# Antibody variants against a branched-chain amino acid ABC transporter substrate-binding protein

The target is a branched-chain amino acid ABC transporter substrate-binding protein from Eubacteriales, possibly a single domain of it: MSVVDINKVDGIGISKDGNKLMLLITDHLDWTNEYEHIIHLQNKINAYINFLETEQYKEVYPNKQFEHYCIEIHFKYELSSNCLKFINVVNEQLKKNHITIETIVV

The starting antibody Fv, with its heavy chain (HC) and light chain (LC) each numbered sequentially: VH: QITLKESGPTLVKPTQTLTLTCTFSGFSDSTDFSLFSWIRQPPGKALEWLASIIRDFEILNNPSLKSRLTVTKDTSKNQVVLTMTNMDPVDTATYYCARMLLRRGEDSGFDVWGQGTLVTVSS VL: DIQMTQSPSSLSTSVGDRVTITCRASQGISNYLAWYQQKPGKAPKLLIYAASKLQSGVASRFSGSGSGTDFTFTISSLQPEDVATYFCQQYYTTHMTFGQGTKLEIK

A model of the two together, with the target as the first chain:
């Protein structure tokens, strides 16, 4: 599964305290096509927001309720400055939905 | 030295739940970048990916098996555990634990495999 | 899902011969393709990753090429110990899929 496949969730988990649903995006793309790369991220994140809003995670965790949601992005390559700005804007917009985006460079 | 070893029952009855444990050793700081996967091979047939786990994220993207599979990892015990419910004779296969490293400059396919364990599902 | 189709399904040839096995993906997978060798009763062994990169400790007679949808695995000079089944595998997506295998035998 990867950032280019908007029809699938790459990974799903629950935080250790049980209160946070965690979704994984695996991003293998380098930054040579930065604009296209950020568009892939935007589309993937929007698909995950829809997955959360329609409660599709209940197919995996039918009896669980969550207070917070985390989208964790695993980047193969260090983020470009424009991608970091993009992530910061999205994070601010999603605060009201109790959704955070965390990034890890692998 | 990096190793994986599968353990668990070799014979289960139809409808029973299978639990397999993969014990990993020698991974040290690469553990968090290792995609641990369960892959099975029915006798004489192709390999089939079942599920994976990286950090605490399970990946269950086989639609035919999705509701039957759970993968967990206990880093303190160096174990990855597969649970597969409602076993059927068609699930008879050798079950492998394998690792793919997901790190920049290190995408290497499944470079570490356990020896495999044959699980027979029969009355 | 991405289907991986290998050709041929079996091959019988002589020691010293050049062996070529092909693998086709049902959609583009860039270079996210691996080749494995499997001997009876043993786990698969990784030979080639990233379509063309030789895994550490693997003999240089093994090679791979291709990108996108069409990939080729080559043994430049077949040795007796190379009798095995060979599989390609895509890891472009997390729903990883394997080819059906090519059984290689010596005449």
């Amino acid at each position: 599964m990867s950032v280019v496949d908007i029809n699938k969730v790459d990974g799903i988990g629950i935080s250790k305290d049980g209160n946070k649903l965690m979704l994984l995006i695996t991003d293998h793309l380098d930054w040579t096509n930065e604009y296209e790369h950020i568009i892939h991220l935007q589309n993937k994140i929007n698909a995950y927001i829809n997955f959360l809003e329609t409660e599709q995670y209940k197919e995996v965790y039918p009896n669980k309720q969550f207070e917070h949601y985390c989208i964790e992005i695993h980047f193969k390559y260090e983020l470009s400055s424009n991608c970091l700005k993009f992530i910061n804007v999205v994070n601010e917009q999603l605060k009201k939905n109790h959704i955070t985006i965390e990034t890890i460079v692998v | 030295q990096i190793t994986l070893k599968e353990s668990g029952p070799t014979l289960v009855k139809p409808t029973q739940t299978l639990t397999l444990t993969c014990t990993f050793s020698g991974f040290s700081d690469s553990t968090d970048f290792s995609l641990f996967s369960w892959i099975r091979q029915p006798p004489g047939k192709a390999l089939e990916w079942l599920a994976s786990i990286i950090r605490d994220f399970e990946i269950l993207n086989n639609p035919s098996l999705k509701s039957r599979l759970t993968v967990t990892k206990d880093t303190s015990k160096n174990q990855v555990v597969l649970t597969m419910t409602n076993m059927d004779p068609v699930d008879t296969a050798t079950y492998y634990c394998a690792r793919m490293l997901l790190r920049r400059g290190e995408d290497s396919g499944f470079d570490v495999w356990g020896q495999g364990t044959l699980v027979t599902v029969s009355s | 899902d991405i289907q991986m189709t290998q050709s041929p399904s079996s091959l019988s040839t002589s020691v010293g011969d050049r062996v070529t096995i092909t693998c086709r993906a049902s959609q583009g997978i860039s270079n996210y393709l691996a080749w494995y060798q499997q001997k009876p009763g043993k786990a698969p062994k990784l030979l080639i990753y990233a379509a063309s990169k030789l895994q550490s400790g693997v003999a240089s007679r093994f090679s791979g090429s291709g990108s996108g949808t069409d990939f080729t695995f080559t043994i430049s000079s077949l040795q007796p110990e190379d009798v095995a089944t060979y599989f390609c595998q895509q890891y472009y997506t997390t729903h990883m899929t394997f080819g059906q295998g090519t059984k290689l035998e010596i005449k």

All structures and binding effects here are computed predictions, not experimental measurements.

1. What does HC F57T do? In CDR-H2, HC Phe57 rests against target Ile12, Met22, Leu23, Leu24 and Glu72. The change is predicted to weaken binding greatly, and the starting design stays. The variant has no reliable modelled placement on the target, probably because a small, polar threonine cannot cover this largely hydrophobic patch.

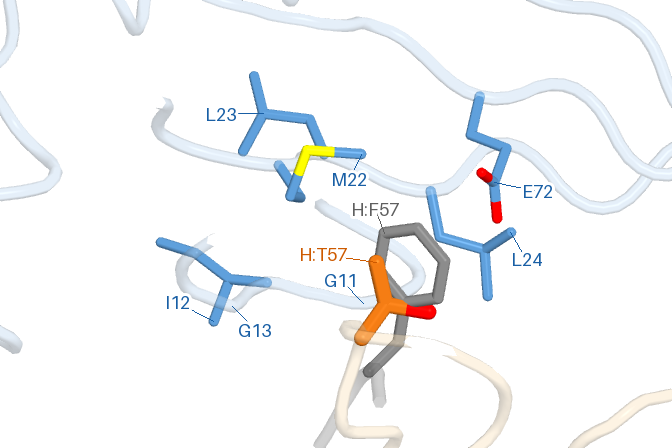
HC F57T near target Ile12, Met22, Leu24 and Glu72, with the old side chain gray, the new one orange and target residues blue. The close-ups each come from a single predicted structure, whose polar contacts are dashed; the text goes by what most predictions agree on, which may be fewer bonds.

2. How does LC H95D fare? LC His95, in CDR-L3, only grazes target Met1. Predicted binding is improved, and the change is carried forward. The aspartate forms a salt bridge with target Lys8, so the gain plausibly comes from replacing a marginal contact with a pair of opposite charges.

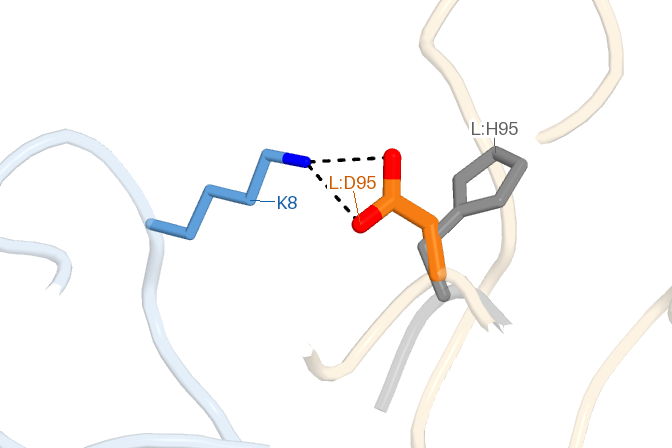
LC H95D beside target Lys8.

3. What happens with HC E58L? HC Glu58, in CDR-H2, makes a backbone-to-backbone hydrogen bond with target Ile12. Compared with the best design so far, predicted binding is sharply reduced, so glutamate stays. No dependable binding arrangement emerges. Leucine has the same backbone groups, so that hydrogen bond alone does not explain the loss.

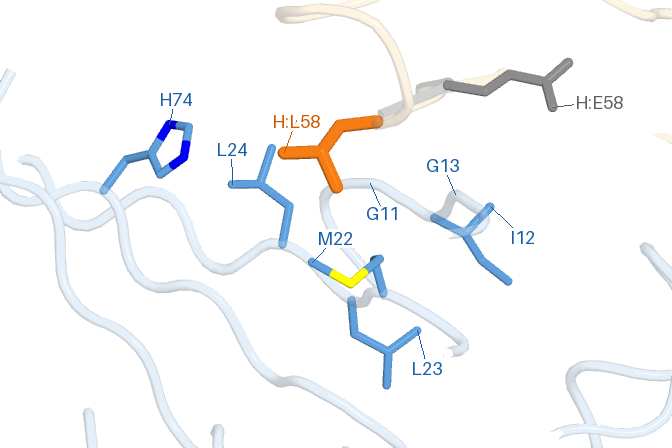
HC E58L laid onto the earlier design's pose, near target Gly11, Ile12, Gly13 and Met22.

4. What comes of HC F57V + HC I59L? HC Phe57 covers the patch around target Met22 and Leu24, while HC Ile59 lies against target Asp10 and Leu24. The pair is predicted to weaken binding severely and is dropped. The modelled complex is too uncertain to read contacts from. Losing the ring is a likely cause, as in step 1, but the two changes cannot be separated here.

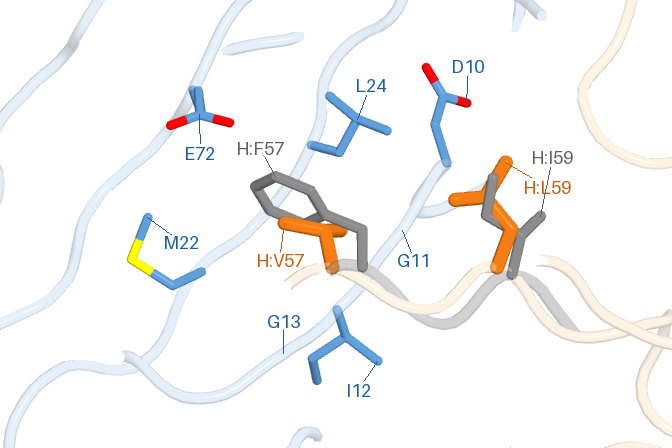
HC F57V + HC I59L with target Asp10, Ile12, Met22 and Leu24.

5. What is the effect of HC R55F? HC Arg55, also in CDR-H2, forms a salt bridge with target Glu72 and leans on target Ile104. Predicted binding is much reduced, and the change is set aside. The antibody finds no well-defined position. Phenylalanine might suit an isoleucine neighbour, but it presumably leaves the target's glutamate without a charged partner.

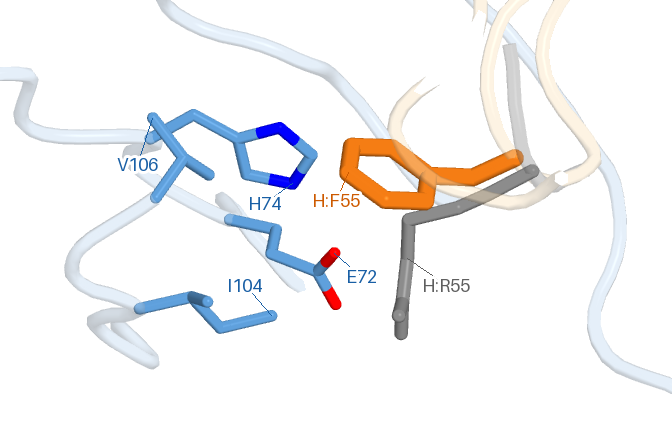
HC R55F laid onto the earlier design's pose, near target Glu72, His74 and Ile104.

6. Does HC L102V make a difference? HC Leu102, in CDR-H3, has only a glancing contact with target Val106. Predicted binding is essentially unchanged, and leucine stays. Valine brushes the same residue just as lightly, which suggests that shortening this side chain removes little from the interface.

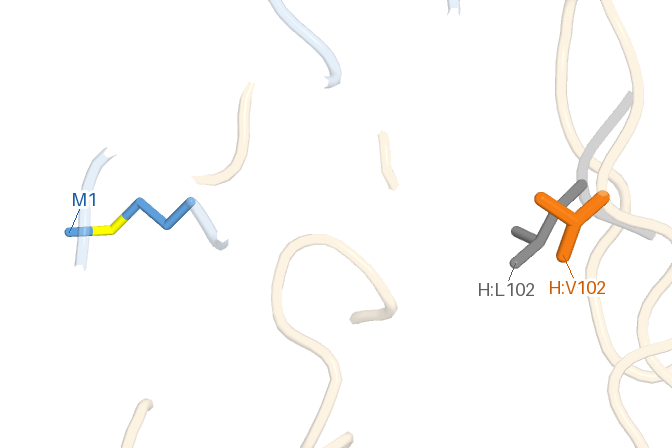
HC L102V shown with target Met1.

7. How does the design respond to HC I59H? HC Ile59 sits against target Asp10 and Leu24. The change is predicted to weaken binding by a wide margin and is not kept. No trustworthy placement results. A flat, polar histidine is probably a poor substitute for a branched hydrocarbon beside the target's leucine.

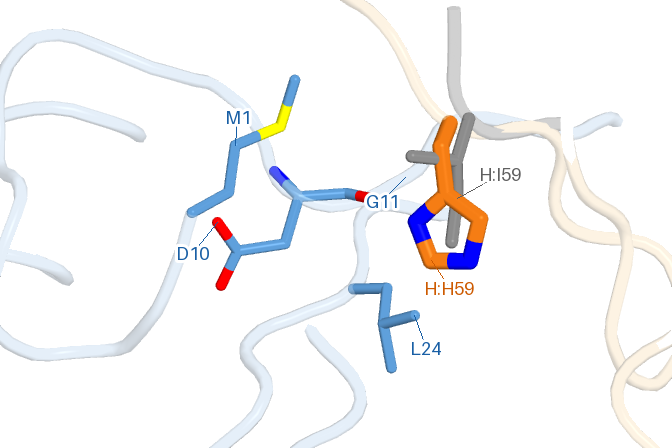
HC I59H near target Asp10, Gly11 and Leu24.

8. What about HC R55Y + LC Y32M? HC Arg55 pairs with target Glu72 and contacts Ile104, while LC Tyr32, in CDR-L1, skims target His28 and Lys76. Predicted binding is greatly reduced, and neither change is kept. The binding geometry is again unresolved. Loss of the positive charge would fit step 5, although the LC change may also contribute.

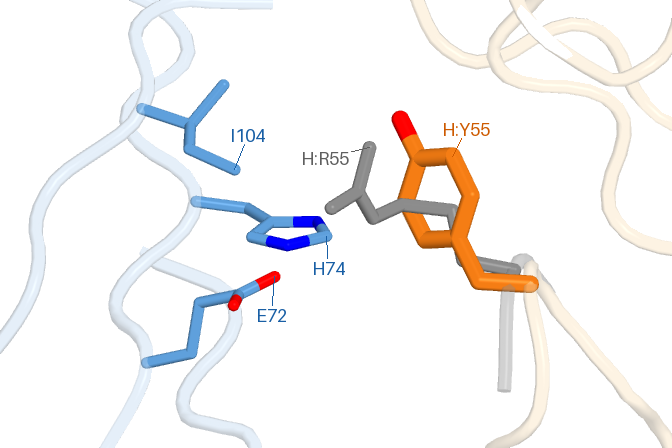
HC R55Y laid onto the earlier design's pose, near target Glu72, His74 and Ile104.

9. Where does LC T94V lead? LC Thr94, in CDR-L3, lies against target Met1. The change is predicted to strengthen binding greatly and joins the best design so far. Valine keeps that contact and adds target Thr26. Elsewhere, HC Phe57 reaches target His74, and LC Tyr32 gains a hydrogen bond to target Tyr77. Valine resembles threonine with a methyl in place of the hydroxyl, so it likely suits the nonpolar methionine better and may help the wider interface settle.

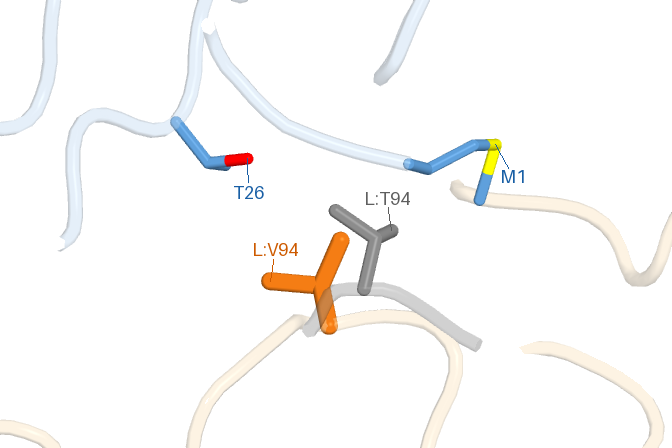
LC T94V with target Met1 and Thr26, the old binder laid onto the new pose.

10. What do HC R55K + HC D56Q do together? HC Arg55 has its salt bridge to target Glu72 and its contact with Ile104, and HC Asp56 forms a salt bridge with target Lys16. Predicted binding is improved, and both changes are carried forward. Lysine keeps the Glu72 bridge without the Ile104 contact. Glutamine gives up the Lys16 bridge and lightly brushes target Ile12, Gly13, Ile14, Ser15 and Met22. These contacts do not readily explain the gain, and neither change can take the credit alone.

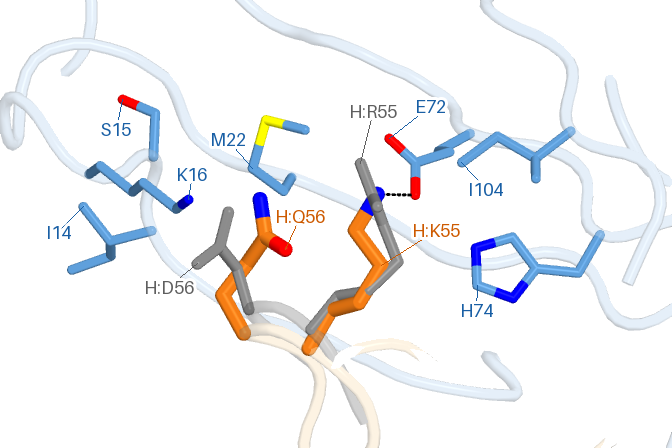
HC R55K + HC D56Q near target Lys16, Met22, Glu72 and Ile104.

11. How does HC F57Y + HC L102I compare? HC Phe57 now contacts target Ile12, Met22, Leu23, Leu24, Glu72 and His74, while HC Leu102 just reaches target Lys76. The pair is predicted to weaken binding and is dropped. Tyrosine keeps most of the patch, trades target His74 for Gly11 and hydrogen bonds to Glu72, while isoleucine meets target Val106. HC Arg103 and Arg104 gain hydrogen bonds too, but HC Ile59 loses target Leu24, HC Arg104 loses target Val105 and LC Tyr32 loses its bond to target Tyr77. Those losses may outweigh the gains, whichever change causes them.

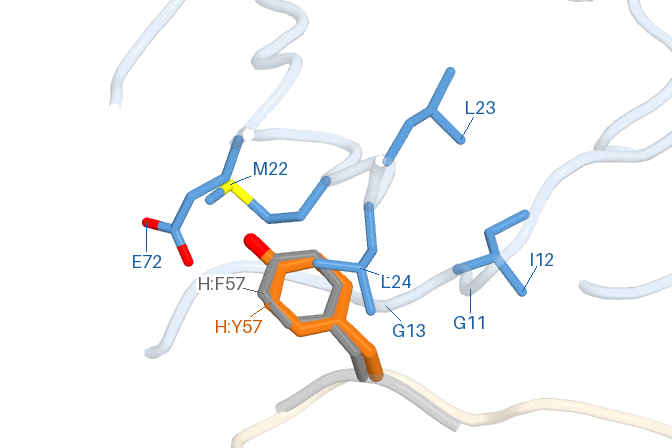
HC F57Y among target Gly11, Ile12, Met22, Leu24 and Glu72.

12. What follows from HC Q56Y? HC Gln56 makes only faint contact with target Ile12 through Ser15 and with Met22. Predicted binding is reduced, so glutamine stays. Tyrosine actually presses more closely against the target, at Ile14, Ser15, Lys16 and Met22. The contacts leave the loss unexplained, though covering polar groups with a bulky ring could carry a cost.

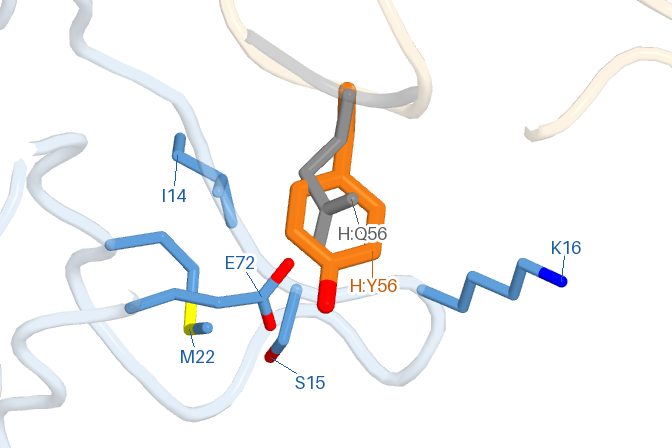
HC Q56Y beside target Ile14, Ser15, Lys16 and Met22.

13. What does LC D95T bring? In the best design so far, LC Asp95 lies against target Met1 and hydrogen bonds to its backbone. Predicted binding is strongly reduced, and aspartate is retained. Threonine hydrogen bonds to target Lys8, and the antibody shifts. HC Phe57 gains target Gly11 and LC Tyr92 makes a backbone hydrogen bond with target Met1, but LC Tyr32 loses its bond to target Tyr77 and LC Thr93 comes off target His28. Together with step 2, this suggests that a negative charge suits the region around the target's Met1 and Lys8.

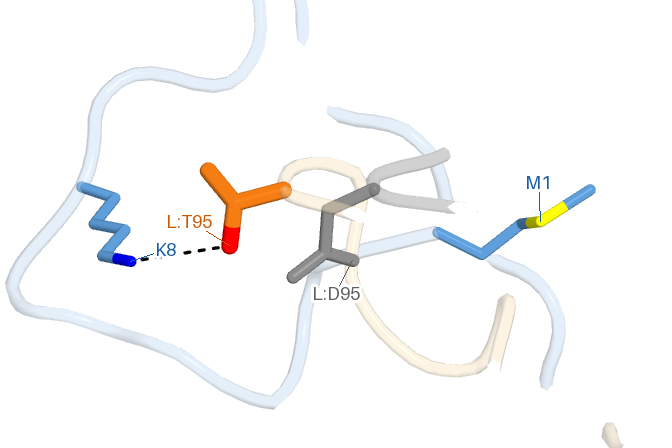
LC D95T with target Met1 and Lys8.

14. How does HC K55D play out? HC Lys55 holds the salt bridge to target Glu72. The change is predicted to weaken binding severely and is discarded. Aspartate puts a negative charge close to that glutamate, so attraction probably becomes repulsion. LC Thr93 also loses target His28, and new contacts from LC Tyr32 to His28 and from LC Val94 to target Asp10 apparently cannot compensate.

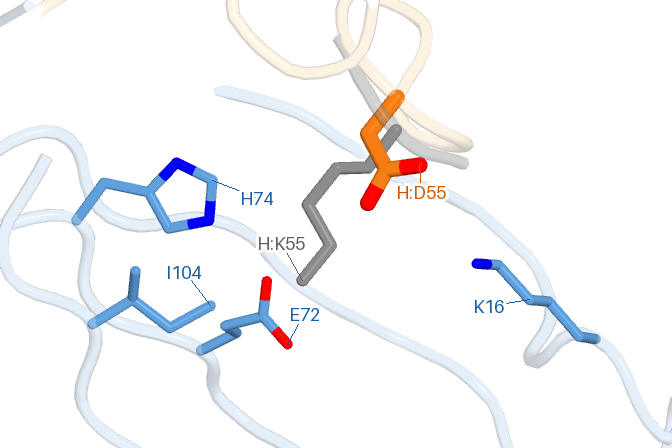
HC K55D near target Lys16, Glu72, His74 and Ile104.

15. What results from HC Q56G + HC G105R? HC Gln56 skims target Ile12 through Ser15 and Met22, and HC Gly105, in CDR-H3, grazes target Lys76 and Val106. With both changes, predicted binding is much reduced, and neither is adopted. The new glycine only brushes target Ile12 and Gly13, and the arginine finds no lasting partner. HC Phe57 gains target Gly11, while LC Thr93 loses target His28. Adding or removing glycine alters the shapes a loop can take, so either change could be responsible.

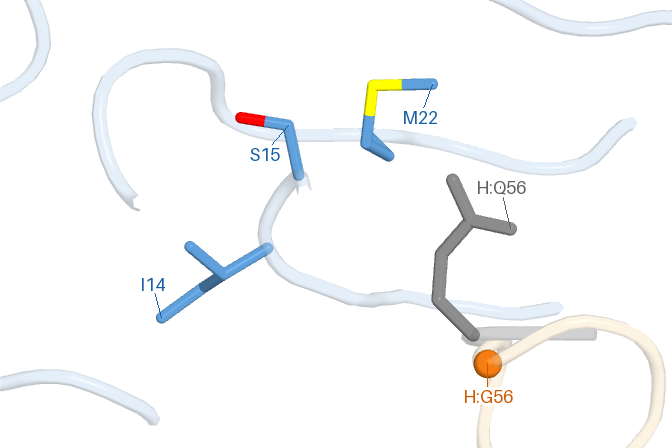
HC Q56G near target Ile14, Ser15 and Met22.

16. What is the outcome of HC I54L + HC R104D? HC Ile54, in CDR-H2, hardly reaches target Leu24. HC Arg104, in CDR-H3, forms a salt bridge with target Glu78 and lies along Val105 and Val106. The pair is predicted to weaken binding greatly and is left behind. Leucine remains marginal, and aspartate makes no stable contact. The antibody shifts, breaking the salt bridge from HC Asp107 to target Lys76 and the links from LC Tyr32 and Thr93 to target Tyr77 and His28. Charge reversal near Glu78 seems the likelier cause, though it is not tested alone.

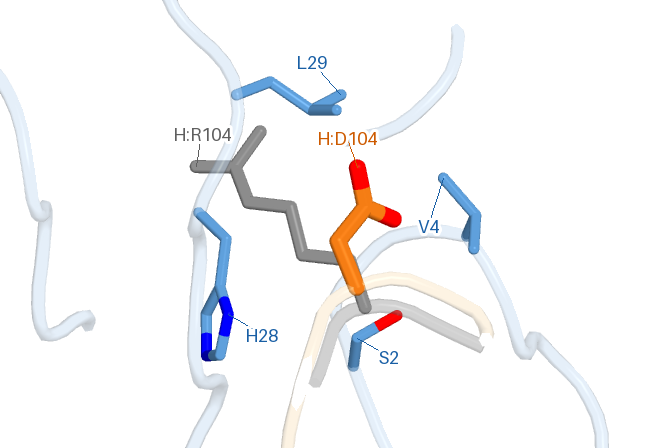
HC R104D with target Ser2, Val4, His28 and Leu29, the old binder laid onto the new pose.

17. What does HC E58M do? HC Glu58 still shares a backbone hydrogen bond with target Ile12. Predicted binding is sharply reduced, so glutamate stays. Methionine preserves that bond, yet the antibody shifts, and LC Tyr32, Thr93 and Asp95 lose contacts with target Tyr77, His28 and Met1, respectively. Taken with step 3, this hints that glutamate's charge or polarity matters, although its direct contacts do not show why.

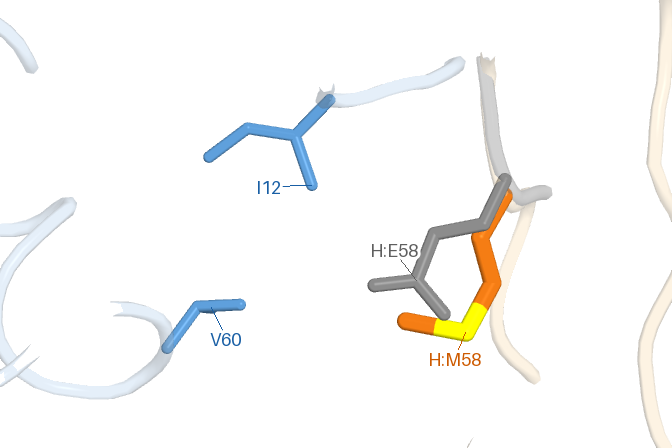
HC E58M with target Ile12 and Val60.

The best design overall comes from step 10 and carries HC R55K + HC D56Q + LC T94V + LC H95D. Its predicted binding is greatly improved over the start, and its interface is modelled with confidence.

Its sequence is: VH: QITLKESGPTLVKPTQTLTLTCTFSGFSDSTDFSLFSWIRQPPGKALEWLASIIKQFEILNNPSLKSRLTVTKDTSKNQVVLTMTNMDPVDTATYYCARMLLRRGEDSGFDVWGQGTLVTVSS VL: DIQMTQSPSSLSTSVGDRVTITCRASQGISNYLAWYQQKPGKAPKLLIYAASKLQSGVASRFSGSGSGTDFTFTISSLQPEDVATYFCQQYYTVDMTFGQGTKLEIK

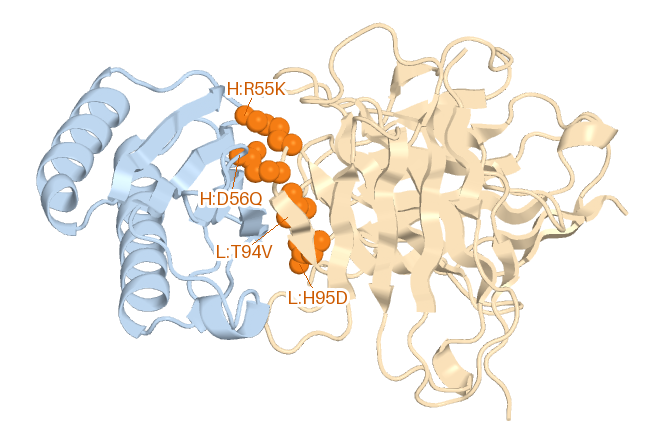
The whole final complex, with the target pale blue, the binder pale orange and side chains that differ from the start as orange spheres.

For this target, the predictions favor a CDR-H2 that combines hydrophobic contact with matched charge. HC Phe57 covers the patch around target Ile12, Met22 and Leu24, with HC Ile59 alongside. HC position 55 does best with a positive side chain facing target Glu72. Glutamate is preferred at HC 58, whose backbone bonds to target Ile12, and glutamine is preferred over tyrosine at HC 56. In CDR-H3, HC Arg104 and Asp107 supply opposite charges for target Glu78 and Lys76.

On the LC, the predictions favor a small nonpolar valine at 94, against target Met1 and Thr26, and an acidic aspartate at 95. LC Tyr32 bonding to target Tyr77 and LC Thr93 resting on target His28 look worth preserving, since many poorer variants lose one or both.

They argue against small side chains at HC 57, aromatic or acidic ones at HC 55, hydrophobic ones at HC 58, histidine at HC 59 and probably an acid at HC 104. Extra contact alone is also a poor guide, since a larger side chain can touch more of this target and still reduce predicted binding.